Interviewer: The target is a DUF695 domain-containing protein from Bacteroidota: MNQEKYAVDIDNTTQVYEFVSVGSKGAIQKLVQYTPLDENREFFNLGFGDKDPVSGKLNDLTVTNNGDTQKILATVADTVLHFTARYPDVWVFATGSTPARTRLYRMGITNHLNEIENKFEVLGLTNDGWQSFETGINYEAFLVKRKS

The starting antibody Fv, numbered sequentially along each chain, is: VH: EVQLVESGAEVKKPGASVKVSCKASGYSFLLYIIHWVRQAPGQRLEWMGWIYPLSDRTKYSQKFQDRVTITRDTSASTAYMELSSLRSEDTAIYYCARQRPKIKRKGGSESDWNLIYWGQGTLVTVSS VL: QSALTQPASVSGSPGQSITISCTGTSSDVENLKYVSWFQQHPGKAPKLMLYDVSKRASGVSSRFSGSKSGNTASLTISGLQAEDEADYYCSSFDSNNEWVFGGGTKLTVL

Backbone model:
């Protein structure tokens, strides 16, 4: 499905993505960062949140509701497509810093599942371990990887 | 290379506690389950519990659940096992072991993520 | 964790084949889920030889093979060599998903 998204600025490593959320709370600078989780760079963490206005660093502990949740989720999903096109053999790991953020990720995946599953293997973490993503299940974390 | 390096041998008195560490390297610490397994002299291997460092979720053996606590420090890539109210029968070698989580696939098949590596073992001696 | 039964010992001569059995002895392990086999030399940590009944761990000789029938899993070592002398443990998961081990089998190479 086509979704309205924000334009993103991308760093020269294709691991840092910046955009500006515009809504009821004004202009809020957002970051998406991909950082390696292992020495072999097989797994990357997707970090998402506000850019701290003083330090310029990611703040993923606050939730700023600008009324644009779907546009933000579509933008974050687009960064996954861009990052994994550059690094097609890696797993992207995502979890919310809060249960509310984790539910937002589940909603974003659910809303676009048919399109996502054509290109990606999508896993969700339950009490019983990792499984293929299914709608209607609460997950603690997600892993996605481009299908070869 | 994957390594699990455990802390050194310990001597404890009955009623004390012991905390064994397991420092991981060479892989993504967050994404693999760490088990704790012990082996008393001449006895079988005995599972104590596991931690999933990603979520801090634990599971304990019914035998040990009242006395064992498993924790981790993600910044140090280290898991810990603490056993309290020690008795002489707790004299054993304590191992940590790394296991990839199994993955259920659509259609009921499971992934080959089930790889296990062991630490070198930590001898804990409990004597009066 | 007495739910898996192994023979206490087995022996064979160099070049022979031997089989070590692992039998679920309670309803908790009757289906033998995710059977693994470990080799342990004296003073060493266990080493994974086989997982998921019959899959060999990386670097393990094809002389080691595994099978399962009903509630009994088997490890077969063909072409016995002196370095195969060790303790061998099977493992499975019980109905509570707790990891359980057999009592171990001492293999002597004569």
């Amino acid at each position: 499905m086509n979704q309205e998204k924000y334009a993103v600025d991308i760093d020269n490593t294709t691991q840092v993505y910046e955009f500006v959320s515009v809504g009821s709370k004004g202009a809020i600078q957002k970051l998406v960062q991909y950082t390696p989780l292992d020495e072999n760079r097989e797994f990357f963490n997707l970090g998402f949140g506000d850019k701290d206005p003083v330090s310029g660093k990611l703040n993923d502990l606050t939730v700023t509701n600008n009324g644009d949740t779907q546009k933000i989720l579509a933008t974050v999903a687009d960064t996954v497509l861009h990052f994994t096109a550059r690094y097609p053999d890696v797993w992207v790991f995502a979890t919310g810093s809060t249960p509310a953020r984790t539910r937002l990720y589940r909603m974003g995946i659910t809303n676009h599942l048919n399109e996502i599953e054509n290109k990606f293997e999508v896993l969700g973490l339950t009490n019983d371990g990792w499984q293929s993503f299914e709608t209607g299940i609460n997950y603690e974390a997600f892993l996605v990887k481009r299908k070869s | 290379e994957v390594q699990l390096v455990e802390s050194g041998a310990e001597v404890k008195k009955p009623g004390a506690s012991v905390k064994v560490s397991c420092k991981a390297s060479g892989y993504s610490f967050l994404l693999y389950i760490i088990h704790w397994v012990r082996q008393a002299p001449g006895q079988r291997l005995e599972w104590m519990g596991w931690i999933y460092p990603l979520s801090d979720r634990t599971k304990y053996s019914q035998k040990f659940q009242d006395r064992v606590t498993i924790t981790r420090d993600t910044s140090a890539s280290t898991a810990y096992m603490e056993l309290s109210s020690l008795r002489s029968e707790d004299t054993a070698i304590y191992y940590c072991a790394r296991q990839r989580p199994k993955i259920k696939r659509k259609g009921g098949s499971e992934s080959d993520w089930n790889l296990i590596y062991w630490g070198q073992g930590t001898l804990v001696t409990v004597s009066s | 964790q007495s739910a898996l039964t192994q023979p206490a010992s087995v022996s064979g001569s160099p070049g022979q084949s031997i089989t070590i059995s692992c039998t679920g002895t309670s309803s908790d392990v009757e289906n033998l889920k995710y059977v693994s086999w470990f080799q342990q030399h004296p003073g060493k940590a266990p080493k994974l030889m086989l997982y998921d009944v019959s899959k060999r761990a990386s670097g393990v000789s094809s002389r080691f093979s595994g099978s399962k029938s009903g509630n009994t899993a088997s490890l077969t070592i063909s072409g016995l060599q002196a370095e195969d002398e060790a303790d061998y443990y099977c493992s499975s998961f019980d109905s509570n998903n707790e990891w359980v081990f057999g009592g171990g089998t001492k293999l002597t190479v004569l």

Designer: All structures and binding effects discussed here are inferred by computation rather than measured.

Interviewer: With H: marking the binder's heavy chain and target residues left unprefixed, what does H:Leu54→Lys + H:Ile103→Asp do?

Designer: Predicted binding is greatly reduced. H:Leu54 in CDR-H2 originally rests against Phe93, and H:Ile103 in CDR-H3 against Leu123 and Trp130, but the variant has no reliable placement. Charges probably suit these hydrophobic surfaces poorly, though either edit could be responsible.

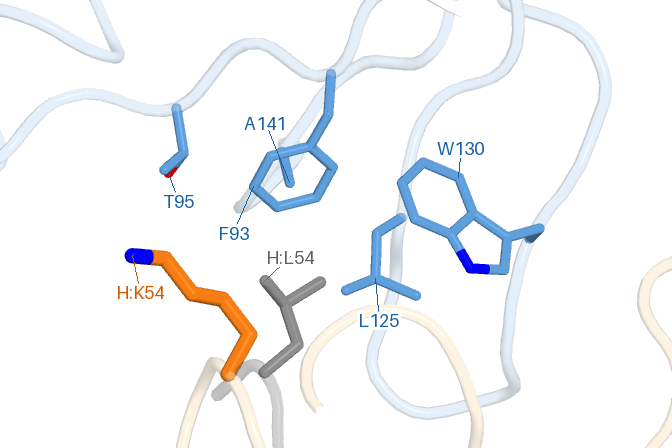
H:Leu54→Lys is shown near Phe93, Leu125 and Trp130, with the old side chain gray, the new one orange and target residues blue. Dashes in these pictures mark polar contacts in a single prediction; the text follows the consensus of the predictions, so the two can differ.

Interviewer: What about H:Leu30→Ile + H:Ser55→Asn?

Designer: Predicted binding is improved, and this becomes the template for further edits. In CDR-H1, position 30 trades a glancing contact with Leu37 for packing against Phe93. In CDR-H2, the longer asparagine hydrogen-bonds to Glu140, which serine hardly reaches. Either or both may help.

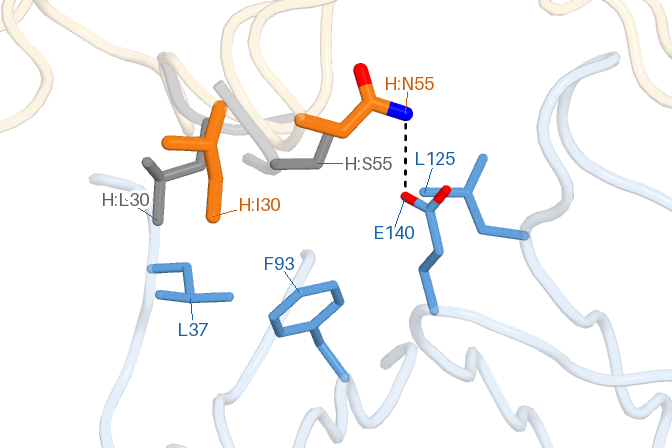
H:Leu30→Ile + H:Ser55→Asn is shown with Leu37, Phe93, Leu125 and Glu140.

Interviewer: How does H:Tyr52→Leu + H:Arg105→Gly fare?

Designer: It is predicted to be very harmful. In the template, H:Tyr52 of CDR-H2 lies against Leu125 and hydrogen-bonds to Trp130, while H:Arg105 of CDR-H3 forms a salt bridge with Glu121. The new pose is uncertain, but neither replacement side chain could supply those polar interactions.

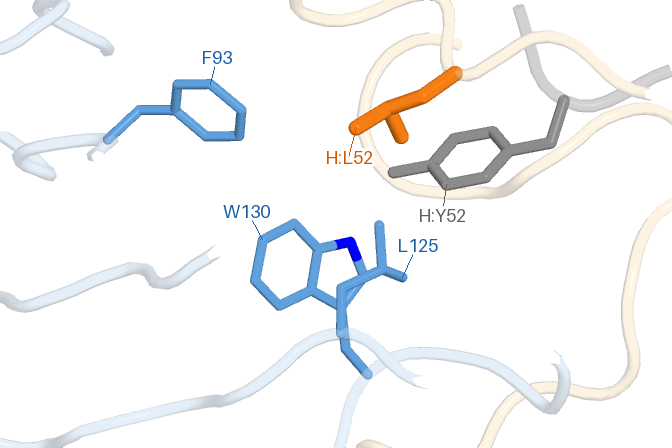
H:Tyr52→Leu appears beside Phe93, Leu125 and Trp130.

Interviewer: And H:Pro101→Thr, in CDR-H3?

Designer: Predicted binding is sharply reduced. Proline sits against Trp130, and with threonine no dependable pose emerges. The proline ring may both provide a nonpolar contact and hold the loop in shape.

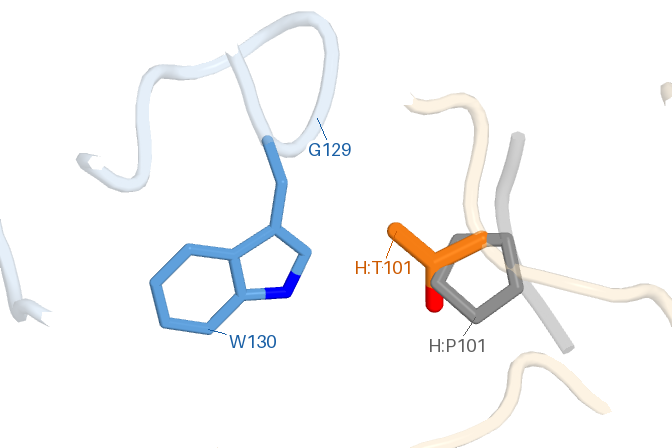
H:Pro101→Thr is drawn with Gly129 and Trp130.

Interviewer: What happens with H:Leu54→His?

Designer: This edit is predicted to be very harmful. The template's leucine contacts Phe93 and Leu125, whereas the histidine variant cannot be placed with confidence. Like lysine earlier, histidine brings polarity to a spot that seems to prefer a hydrocarbon side chain.

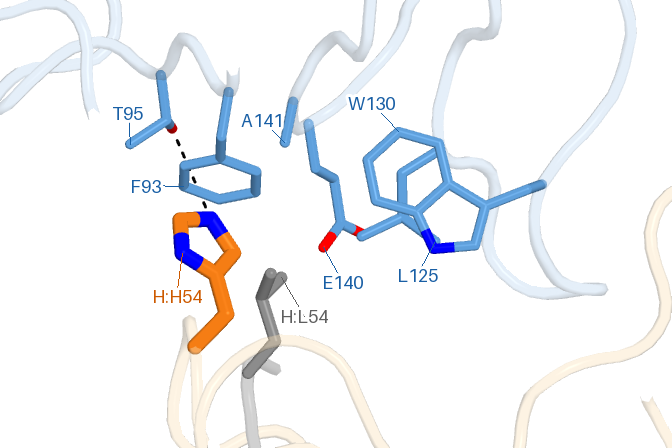
H:Leu54→His is shown among Phe93, Leu125, Trp130 and Glu140.

Interviewer: What does H:Ser28→Leu do in CDR-H1?

Designer: Predicted binding is reduced. Leucine keeps serine's contact with Leu37 and adds Phe43, but elsewhere H:Arg100 loses its salt bridge to Glu42 and H:Trp113 its packing against Trp91. The extra bulk may shift the binder, buying local contact at a cost farther away.

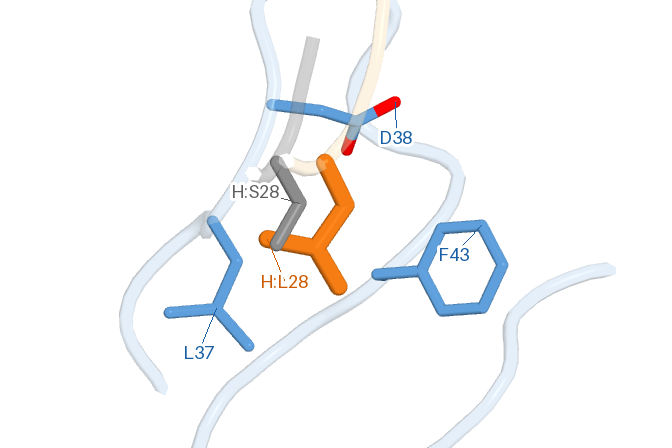
H:Ser28→Leu appears with Leu37, Asp38 and Phe43.

Interviewer: And H:Leu31→Tyr, in the same loop?

Designer: It is predicted to be harmful. Leucine touches Phe43 and Phe93. Tyrosine keeps Phe93, swaps Phe43 for Leu37 and hydrogen-bonds to Asn45. Nearby, H:Ser28 gains a backbone hydrogen bond with Leu37, while H:Ile30 leaves Phe93. Accommodating the hydroxyl may cost more in hydrophobic packing than the new bonds repay.

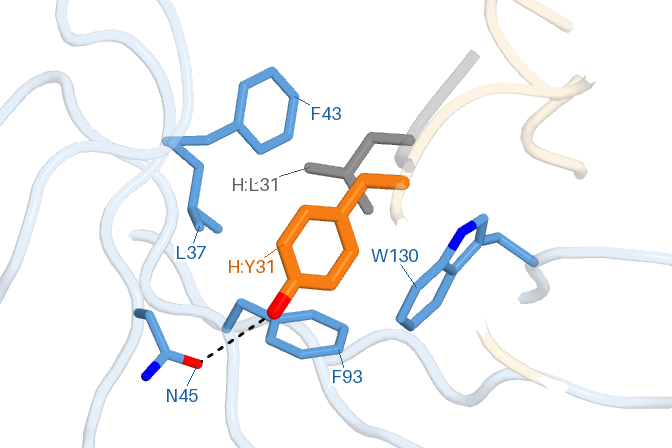
H:Leu31→Tyr is drawn with Leu37, Phe43, Asn45 and Phe93.

Interviewer: What comes of H:Ser28→Leu + H:Arg105→Lys?

Designer: Predicted binding is greatly reduced. The original residues meet Leu37 and Glu121 respectively, and the variant's pose is unreliable. Since H:Ser28→Leu alone costs less, lysine probably adds to the damage. It keeps the charge but lacks arginine's reach and broad hydrogen-bonding head.

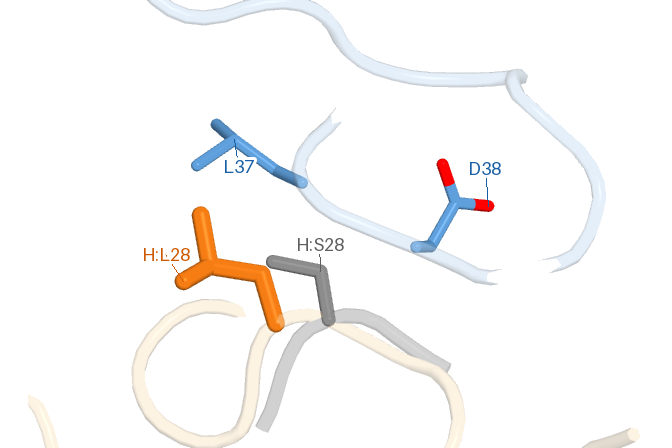
H:Ser28→Leu is shown beside Leu37 and Asp38.

Interviewer: How about H:Arg100→Pro + H:Lys104→Val, both in CDR-H3?

Designer: The pair is predicted to be very harmful. In the template, H:Arg100 bridges to Glu42, and the backbone of H:Lys104 hydrogen-bonds to those of Trp130 and Ser132. No trustworthy pose remains. Proline removes the charge, and either edit might distort the backbone pairing, but this trial cannot separate them.

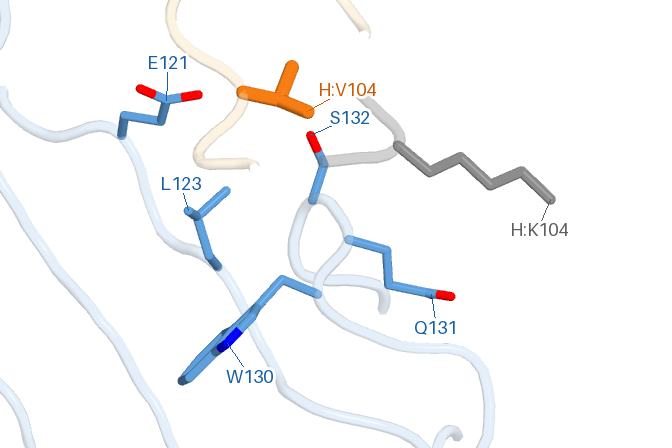
H:Lys104→Val is shown near Trp130, Gln131 and Ser132, with the variant laid onto the template's pose.

Interviewer: What is the effect of H:Pro101→Asp?

Designer: Predicted binding is severely reduced. Proline's contact with Trp130 gives way to an uncertain pose, as it does with threonine. Both replacements are polar and lack the ring, so either packing or loop shape could explain the result.

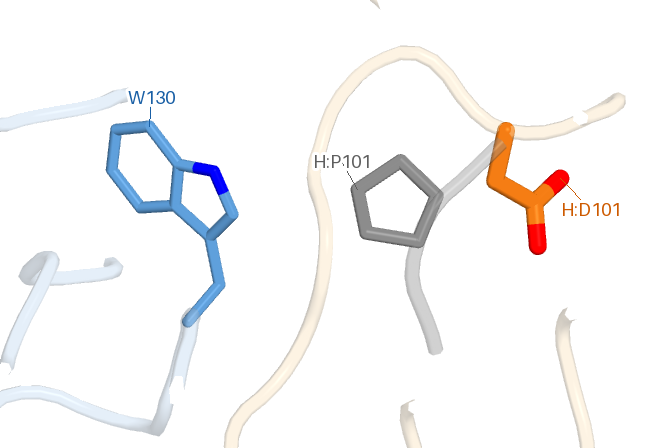
H:Pro101→Asp appears beside Trp130, with the variant superimposed on the template's pose.

Interviewer: And H:Arg105→His?

Designer: Predicted binding is reduced. The variant cannot be positioned reliably, so its contacts are unknown. Histidine is shorter than arginine and mostly neutral, which probably makes it a poor substitute in the salt bridge with Glu121.

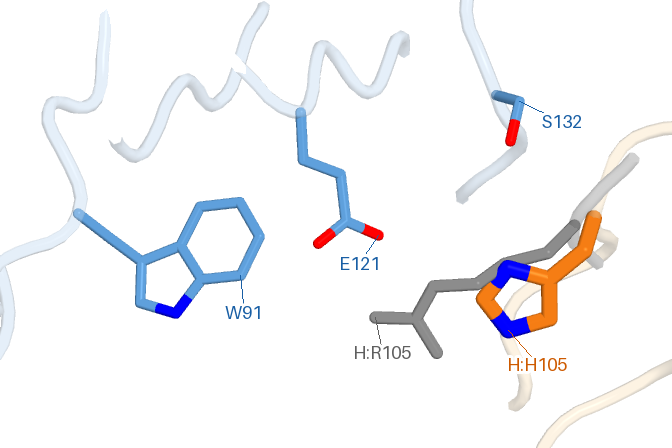
H:Arg105→His is drawn with Trp91, Glu121 and Ser132.

Interviewer: Where does H:Gly26→His + H:Asn55→His lead?

Designer: The combination is predicted to be harmful. In CDR-H1, H:His26 packs against and hydrogen-bonds to Glu39, which glycine only brushes. Position 55 exchanges its hydrogen bond to Glu140 for contact with Leu125. Losing that bond, or glycine's backbone freedom, may outweigh the gains.

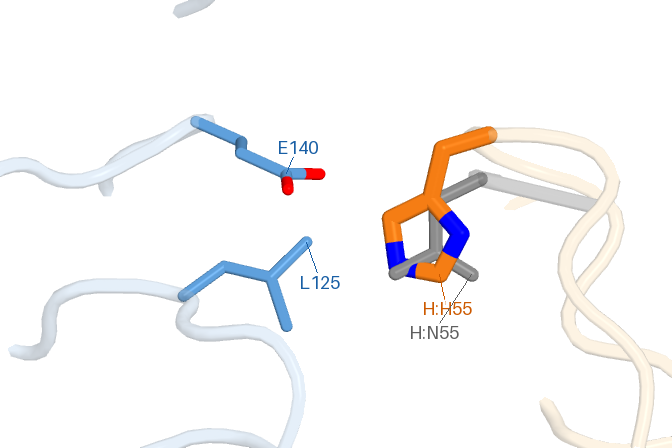
H:Asn55→His is shown with Leu125 and Glu140.

Interviewer: What about H:Tyr27→Arg, in CDR-H1?

Designer: Predicted binding is reduced. Tyrosine only grazes Leu37 and Asp38, and arginine is similarly peripheral to Thr35, Pro36 and Leu37. These contacts do not explain the result.

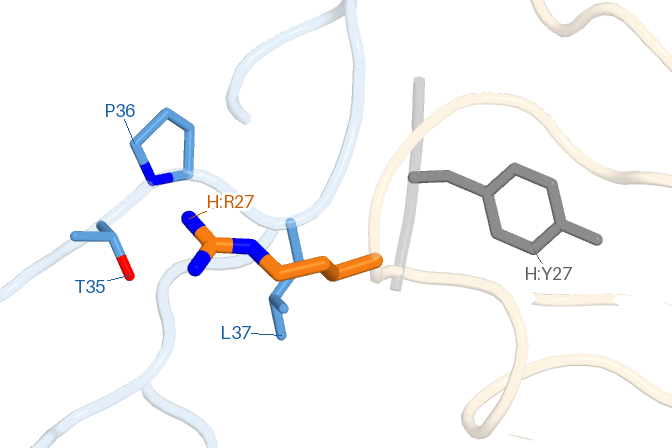
H:Tyr27→Arg appears near Thr35, Pro36 and Leu37, with the old binder laid onto the new pose.

Interviewer: How does H:Ile103→Leu turn out?

Designer: It is predicted to be very harmful. Isoleucine nestles against Leu123 and Trp130, yet its isomer yields no convincing pose. Hydrophobicity alone seems insufficient: branching next to the backbone may matter for the fit, or for keeping this stretch extended along the target's strand.

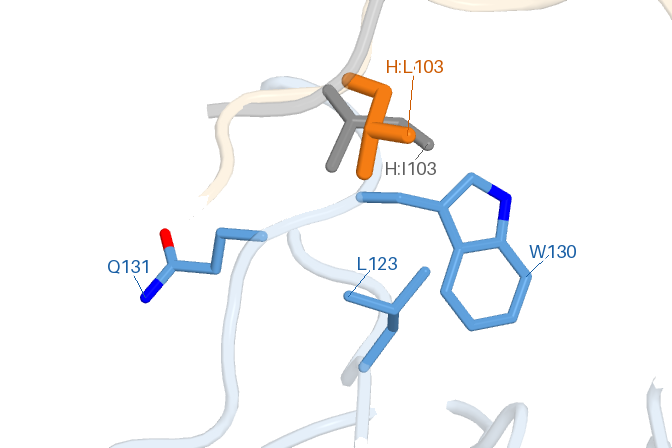
H:Ile103→Leu is drawn with Leu123, Trp130 and Gln131.

Interviewer: And H:Leu31→Phe?

Designer: Predicted binding is improved, and the edit joins the template. Phenylalanine retains Phe43 and Phe93 and adds Leu37 and Leu143. The H:Gly26 backbone gains a hydrogen bond to Asn40, and H:Ser28 moves from Leu37 to touch and hydrogen-bond with Asp38. Packing is lost between H:Ile30 and Phe93, and between H:Tyr52 and Leu125. Comparison with tyrosine suggests this hydrophobic patch welcomes a ring without a hydroxyl.

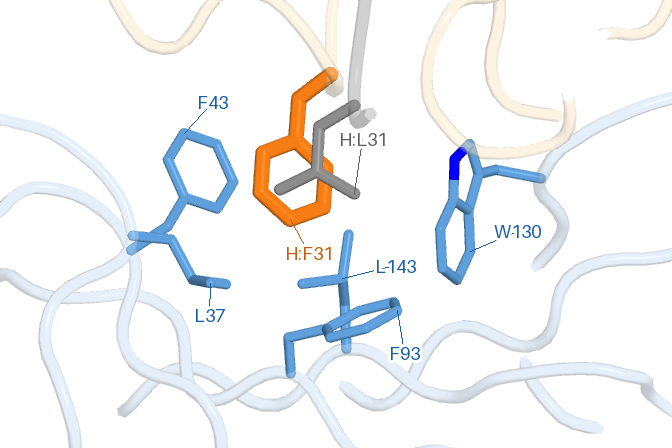
H:Leu31→Phe is shown among Leu37, Phe43, Phe93 and Leu143.

Interviewer: What does H:Ser28→Ala do?

Designer: It is predicted to be helpful and is carried forward. Alanine keeps serine's packing against Asp38 and Phe43 while giving up the hydrogen bond to Asp38. That bond may not repay the cost of taking a hydroxyl out of water. Given leucine's result on the earlier template, small size seems to matter too.

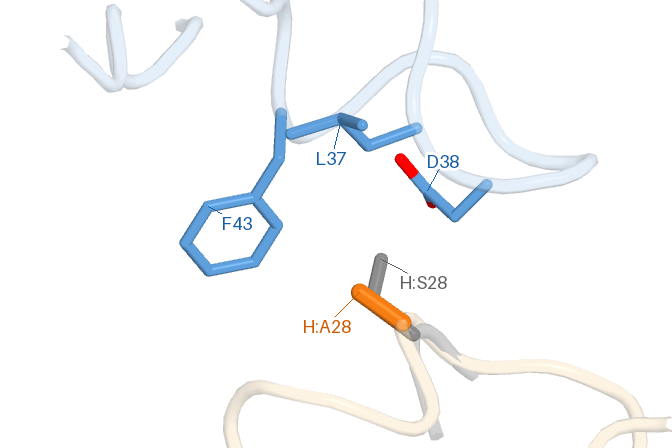
H:Ser28→Ala appears with Leu37, Asp38 and Phe43.

Interviewer: Which design comes out best overall?

Designer: The one carrying H:Ser28→Ala + H:Leu30→Ile + H:Leu31→Phe + H:Ser55→Asn, with the light chain unchanged. Its predicted binding is greatly improved over the start, with moderate confidence in the modelled interface. Its sequence is: VH: EVQLVESGAEVKKPGASVKVSCKASGYAFIFYIIHWVRQAPGQRLEWMGWIYPLNDRTKYSQKFQDRVTITRDTSASTAYMELSSLRSEDTAIYYCARQRPKIKRKGGSESDWNLIYWGQGTLVTVSS VL: QSALTQPASVSGSPGQSITISCTGTSSDVENLKYVSWFQQHPGKAPKLMLYDVSKRASGVSSRFSGSKSGNTASLTISGLQAEDEADYYCSSFDSNNEWVFGGGTKLTVL

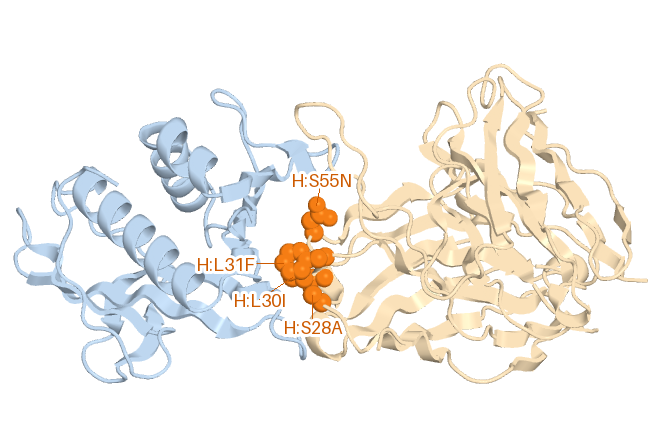
The whole final complex shows the target in pale blue, the binder in pale orange and the side chains that differ from the start as orange spheres.

Interviewer: So what does this target want from a binder?

Designer: The predictions favor closely fitted hydrophobic contacts from the heavy-chain loops, supported by polar ones. In CDR-H1, that means a nonpolar ring, H:Phe31, against Leu37, Phe43, Phe93 and Leu143, with small H:Ala28 nearby. In CDR-H2, aliphatic H:Leu54 covers Phe93 and Trp130, H:Tyr52 hydrogen-bonds to Trp130, and H:Asn55 and H:Arg57 engage Glu140.

In CDR-H3, they favor keeping rigid H:Pro101, branched H:Ile103 against Leu123 and Trp130, the backbone pairing of H:Lys104, and the salt bridge from H:Arg105 to Glu121. H:Lys106 also bridges to Glu117, though neither it nor H:Arg57 is varied.

They disfavor polar replacements at heavy-chain positions 54 and 101, bulk at 28, a ring hydroxyl at 31 and arginine at 27. Even conservative swaps at 103 and 105 look risky, and an extra hydrogen bond does not by itself mean improved predicted binding.